One leucine on a loop of the target, a MaoC family dehydratase from the Bacteroidota/Chlorobiota group, touches both helices of the 77-residue minibinder examined here. It offers a hydrophobic surface between two positively charged arginines.

Target sequence: MAHTYETLQVGDAFSINRFISAEEVRQFADLSGDDNPIHVDPAYAQTTRFGRPIVHGVYLLGIVSKVLGRDFPGHGSVAVSISCRFLRPVHVDSEITVEVKVAEKIEKHRHVRMRIFVYTGGKMALGGEATLIPPSGDDA

Starting binder sequence: GKILTFSFKESELEGLTSNELNEEAFIAASKTADARKTDPDASYRVNFEGVSEETQDQFLENADEILDTWDNPGTIQ

Backbone model:
Amino acid sequence: MAHTYETLQVGDAFSINRFISAEEVRQFADLSGDDNPIHVDPAYAQTTRFGRPIVHGVYLLGIVSKVLGRDFPGHGSVAVSISCRFLRPVHVDSEITVEVKVAEKIEKHRHVRMRIFVYTGGKMALGGEATLIPPSGDDA
Amino acid sequence: GKILTFSFKESELEGLTSNELNEEAFIAASKTADARKTDPDASYRVNFEGVSEETQDQFLENADEILDTWDNPGTIQ
Repeated sequence: MAHTYETLQVGDAFSINRFISAEEVRQFADLSGDDNPIHVDPAYAQTTRFGRPIVHGVYLLGIVSKVLGRDFPGHGSVAVSISCRFLRPVHVDSEITVEVKVAEKIEKHRHVRMRIFVYTGGKMALGGEATLIPPSGDDA
Repeated sequence: GKILTFSFKESELEGLTSNELNEEAFIAASKTADARKTDPDASYRVNFEGVSEETQDQFLENADEILDTWDNPGTIQ
């Protein structure tokens, strides 16, 4: 069941845990073309302050996008904008927690503003917001 | 510089999970960072009402850490 503009309430939240493997990051690098060695080359990463390869920031946003479009509010949701700050690296072969919360309902446009967060090792790796058009009853 | 004031009552902060508390701290830090675009010396202050010392300390630690990393490299991710 999709969460519609009418059923969503400010303060509603959703959270999931997700493991991100080095292999899936390599696959994303291949797909996107972003093969910056910091993401895919352990020997290179070892020479940097990160020590190990790190997940692309935009891949984290891709996982956030999956949460918004599949889990909460769910199918039929359309992003108008997403804005974030990358606060901490996420190493490959790590678990993350994605958390999204309804911050505001904007009646004029029937938009919902979501706060979005990604955590790794108990620390915030990404913080931001997304403005969505949630599904209507007709999209169910 | 400008000082942004945030106020919290016990009911708004006590009982929050560690992540939820960090999220409130992120909001304060991000608004302060935004103010620094036009006033580099902008800072923030928090008025706590009925909030335990432990929760106050954790909020401030979270907000300060986020604000300190704001100029750190999102360019690598």

All structures and effects on binding here are computed, not measured, and reflect how a structure prediction model judges the interface.

That leucine is L87, flanked by R85 and R88. In the starting design, binder helix 2 meets this stretch through E65, I66 and W70. Helix 1 lies across the target strands bearing R115, F117, Y119 and M124, using its own N19, N22, E23, F26 and I27. Each candidate makes one replacement in the current lead, the best design so far, and is compared with it.

## Candidate 1: F26Q

Binder F26, in helix 1, rests against target L87, F117, M124, G127 and G128. With glutamine there, the candidate ranks far worse than the start and has no reliably predicted pose. A polar amide is probably a poor substitute for a broad ring on this hydrophobic patch.

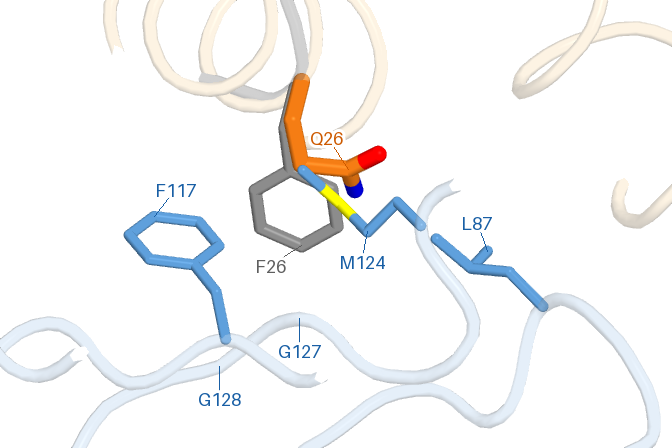
F26Q laid onto the earlier pose near target L87, F117 and M124, with the old side chain gray, the new one orange and target residues blue. These views use one predicted model apiece and draw its polar contacts as dashes; the text goes by what most predictions agree on, which may be fewer bonds.

## Candidate 2: E23M

In helix 1, E23 forms a salt bridge with target K101, hydrogen-bonds to Y119 and lies against F117 and Y119, close to the like-charged E99. Methionine ranks lower. The model cannot place this binder with confidence, which suggests that the polar bonds are worth more than relief from the nearby negative charge.

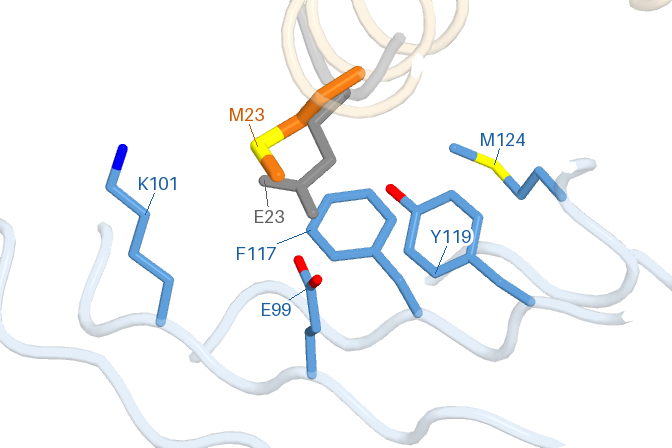
E23M with target E99, K101, F117 and Y119.

## Candidate 3: I76M

I76, in the binder's tail loop, only grazes target R49 and F50. Replacing it with methionine leaves the ranking about the same, and the start remains the current lead. The flexible new side chain reaches target F86, but that contact apparently adds little.

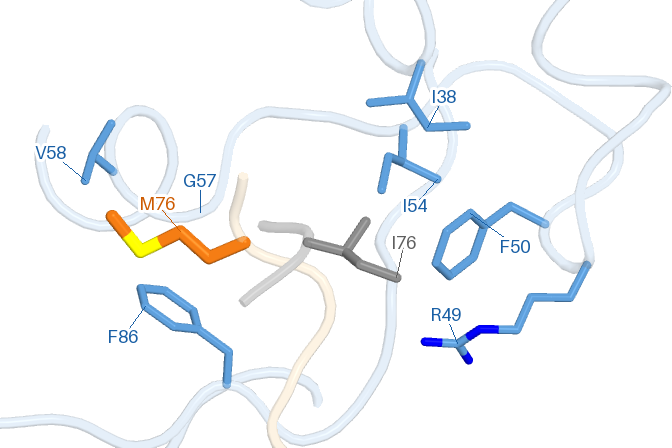
I76M with target residues including R49, F50 and F86.

## Candidate 4: T75G

T75, also in the tail, has no consistent contact with the target. The glycine candidate ranks higher and becomes the current lead. G75 merely brushes target I54 and F86, while binder N19 gains a hydrogen bond to target E99. Glycine's small size or backbone freedom may let the binder settle differently, though its own contacts do not explain the gain.

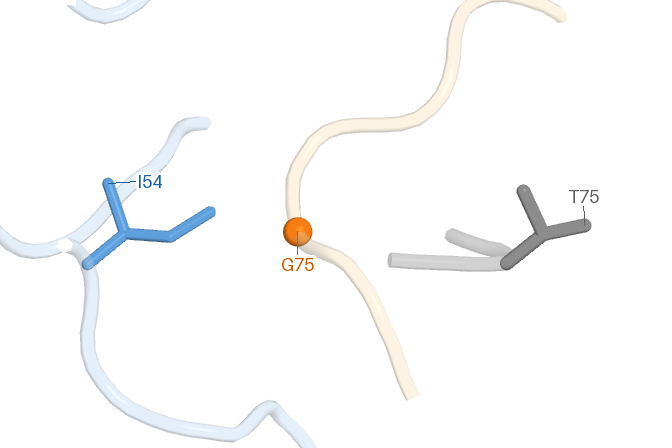
T75G near target I54, with the old binder laid onto the new pose.

## Candidate 5: D71L

Just past helix 2, binder D71 forms a salt bridge with target R85. Leucine in its place ranks worse. It finds no lasting partner, and binder I66 also loses contact with target L87. The charge pair may help hold the neighbouring helix in position.

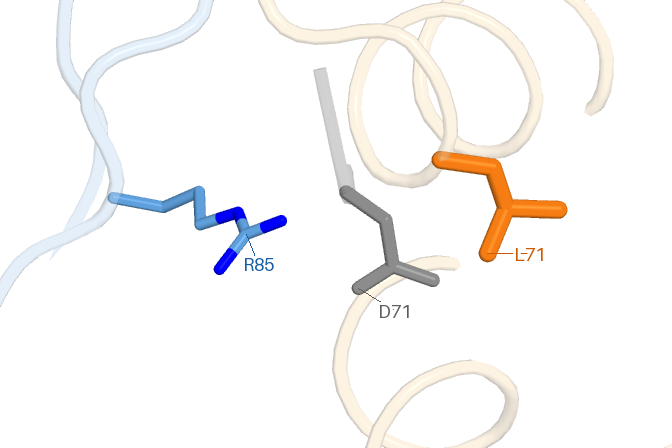
D71L beside target R85.

## Candidate 6: E65W

E65, in helix 2, pairs its charge with target R88 and K123. Tryptophan ranks about level with the current lead and is not kept. Its ring lies against target L87 and R88, while binder N19 loses its hydrogen bond to target E99. The added packing seems roughly to repay the lost polar bonds.

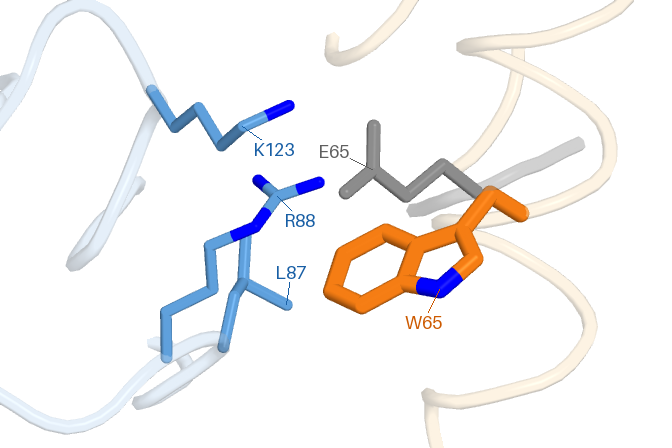
E65W with target L87, R88 and K123.

## Candidate 7: P73H

The tail residue P73 lightly touches target R49 and F86. Histidine makes no real difference to the ranking, so proline stays. H73 still skims target R49, but the pose shifts. Binder E24 and D34 gain salt bridges to target R115 and R85 respectively, and binder K37 comes near the like-charged R85. Meanwhile, binder N19 loses its hydrogen bonds to target E99 and Y119, and binder N22 leaves target M124. These gains and losses plausibly cancel.

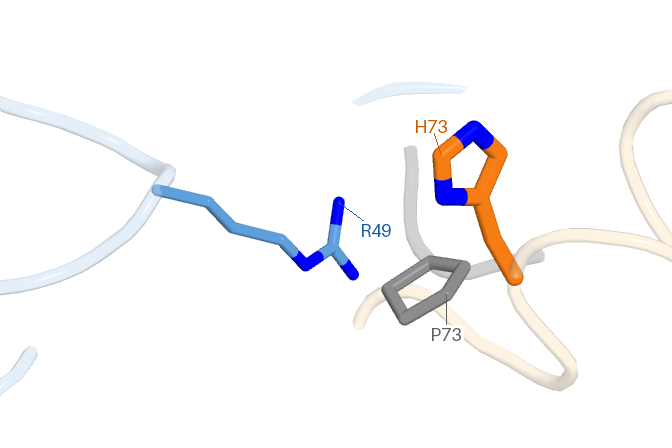
P73H near target R49, with the old binder laid onto the new pose.

## Candidate 8: F26L

Leucine now replaces the binder ring that covers target L87, F117, M124, G127 and G128. The candidate ranks far lower, and no trustworthy pose emerges. Taken with F26Q, this suggests that hydrophobicity alone is insufficient. Glycines have no side chains, so that part of the target may need a large, flat ring to fill it.

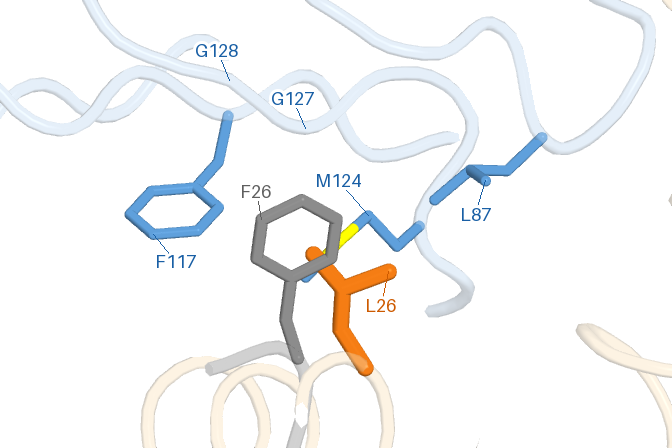
F26L with target L87, F117, M124, G127 and G128.

## Candidate 9: Q77V

Q77, the binder's last residue, makes glancing contact with the target's D34 and H39. With valine, the design ranks worse. V77 gains a backbone hydrogen bond to target H39, but the bond from binder N19 to target E99 disappears. E65W and P73H lose that bond too without falling, so the contacts leave this result unexplained.

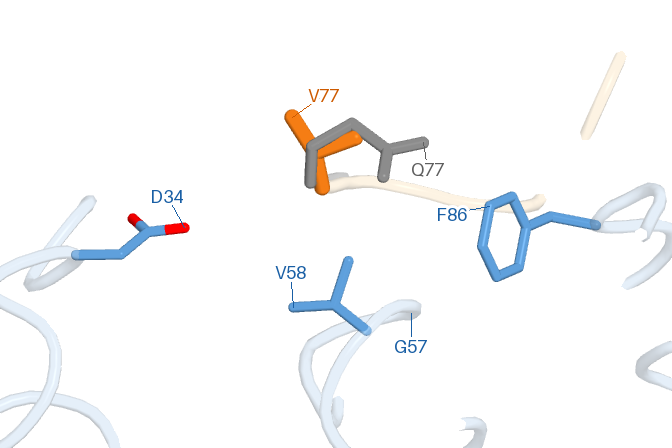
Q77V with target D34, G57, V58 and F86.

## Candidate 10: N22Q

In helix 1, N22 leans on target M124. Glutamine ranks better, and the replacement joins T75G in the current lead. Q22 lies against target Y119 and hydrogen-bonds to the backbone of G122 and M124. The amide chemistry is unchanged, so the extra methylene group probably supplies the reach needed to use it.

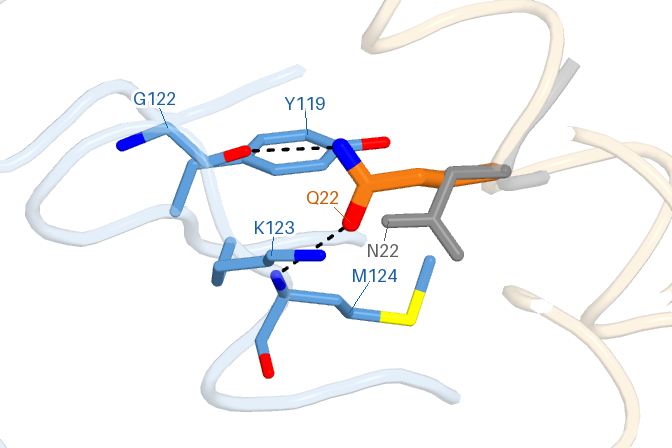
N22Q with target Y119, G122, K123 and M124.

## Candidate 11: T69L

T69, in helix 2, only just reaches target L87. The leucine candidate ranks higher and is carried forward. L69 fits against both L87 and R88 of the target. A longer nonpolar side chain likely suits that leucine and the hydrocarbon stem of the arginine, and leucine also favors a helix more than threonine does.

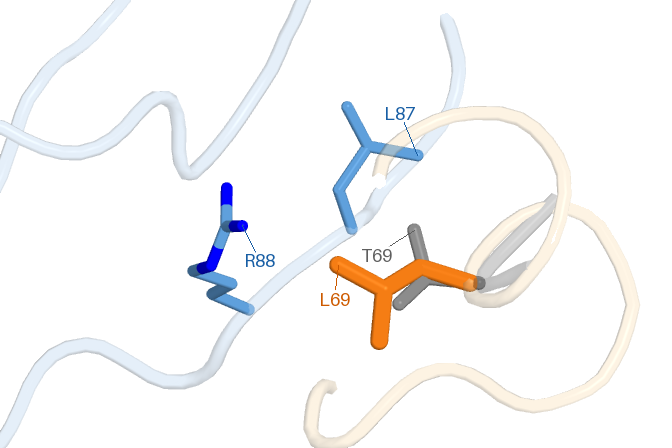
T69L with target L87 and R88.

## Candidate 12: G75A

In the current lead, binder G75 has faint contact with target P89. Alanine ranks about equally, and glycine is retained. A75 just brushes target R49. Since a methyl group is tolerated, the earlier gain at this position may owe more to removing threonine than to anything unique to glycine.

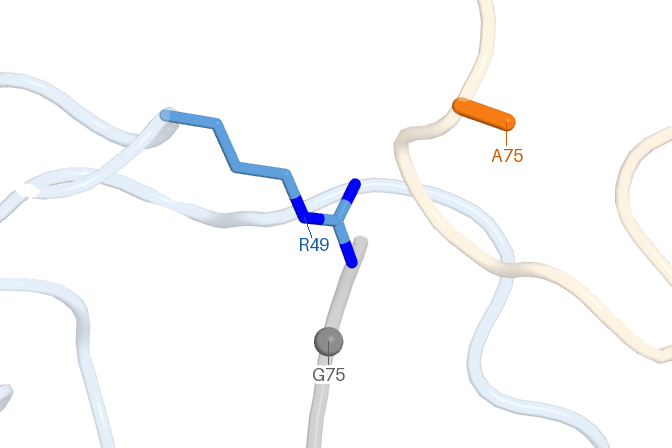
G75A near target R49, with the old binder laid onto the new pose.

## Candidate 13: E23N

Binder E23 still sits near target E99 and against K101, F117 and Y119, with its salt bridge to K101 and hydrogen bond to Y119. Asparagine ranks lower. N23 hydrogen-bonds to target E99 and Y119 and keeps touching F117, but the salt bridge is gone, as is binder N19's bond to E99. Both replacements tried here remove the charge, which points to pairing with target K101 as the likely need.

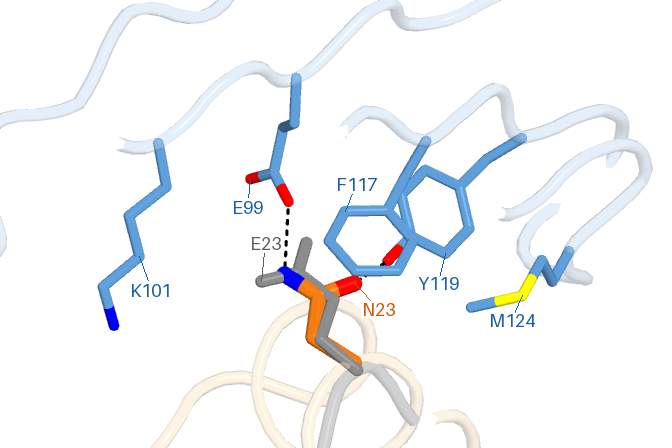
E23N with target E99, K101, F117 and Y119.

## Candidate 14: I27H

I27, in helix 1, rests on target R115. The ranking hardly moves with histidine, which is not adopted. H27 has only slight contact with R115, but that arginine gains a backbone hydrogen bond with binder E23 and a salt bridge with binder E24. These may compensate for the looser packing.

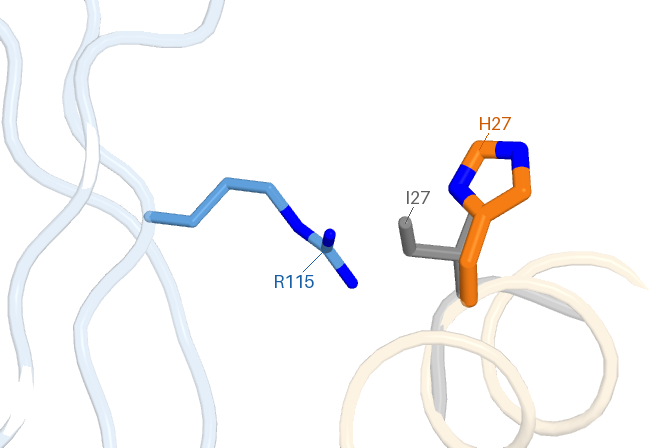
I27H beside target R115.

## Candidate 15: L69F

Binder L69 lies against target L87 and R88. With phenylalanine, the candidate ranks far worse. The ring contacts target F86 and L87 and leaves R88, binder W70 gains contact with L87, and binder D71 loses its salt bridge to target R85. The bulkier side chain probably disturbs the end of helix 2 at a cost that the new contacts cannot repay.

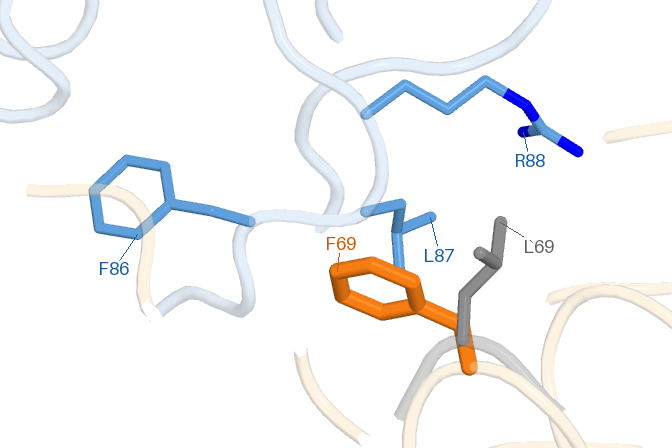
L69F with target F86 and L87.

## Candidate 16: I66E

I66, in helix 2, presses against target L87. Glutamate here ranks far lower. E66 forms a salt bridge with target R88, and binder I76 picks up target I38, but position 66 no longer covers L87 and binder D71 parts from target R85. A new charge pair apparently cannot make up for the lost hydrophobic contact and the broken existing pair.

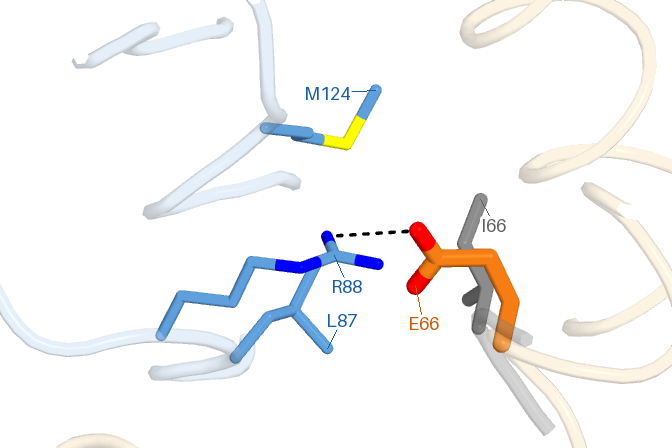
I66E with target L87, R88 and M124.

## What the target favors

The best design overall is candidate 11, carrying N22Q+T69L+T75G. It ranks far higher than the start, and its interface is predicted with confidence.

Final binder sequence: GKILTFSFKESELEGLTSNELQEEAFIAASKTADARKTDPDASYRVNFEGVSEETQDQFLENADEILDLWDNPGGIQ

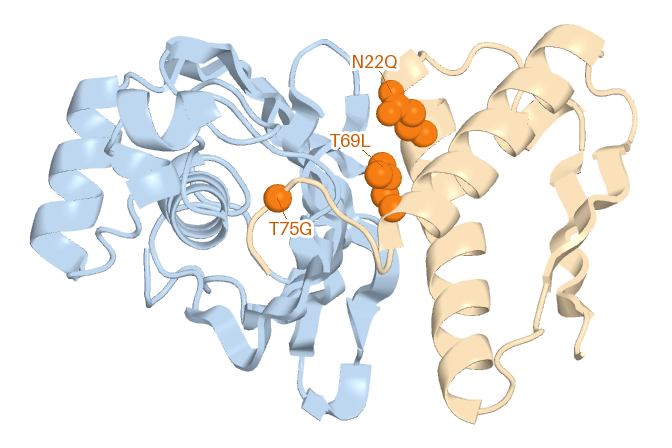
The whole final complex, with the target pale blue, the binder pale orange and the side chains that differ from the start as orange spheres.

On binder helix 1, the predictions favor phenylalanine at 26 over the target patch formed by L87, F117, M124, G127 and G128. Beside it, they favor glutamate at 23 to pair with target K101, and glutamine at 22 to reach the backbone of target G122 and M124.

On helix 2, they favor aliphatic side chains against target L87, namely isoleucine at 66 and leucine at 69, followed by aspartate at 71 to pair with target R85. In the tail, a small residue suits position 75. Binder N19, W70 and G74 also hydrogen-bond to the target in the final model, but no replacement tests them. Positions 27, 65, 73 and 76 each tolerate the one alternative tried.

The predictions argue against a smaller or polar residue at binder position 26, loss of the negative charge at 23 or 71, glutamate at 66, a bulky ring at 69 and valine at 77. Overall, they favor closely fitted hydrophobic side chains around target L87, with acidic partners for target K101 and R85.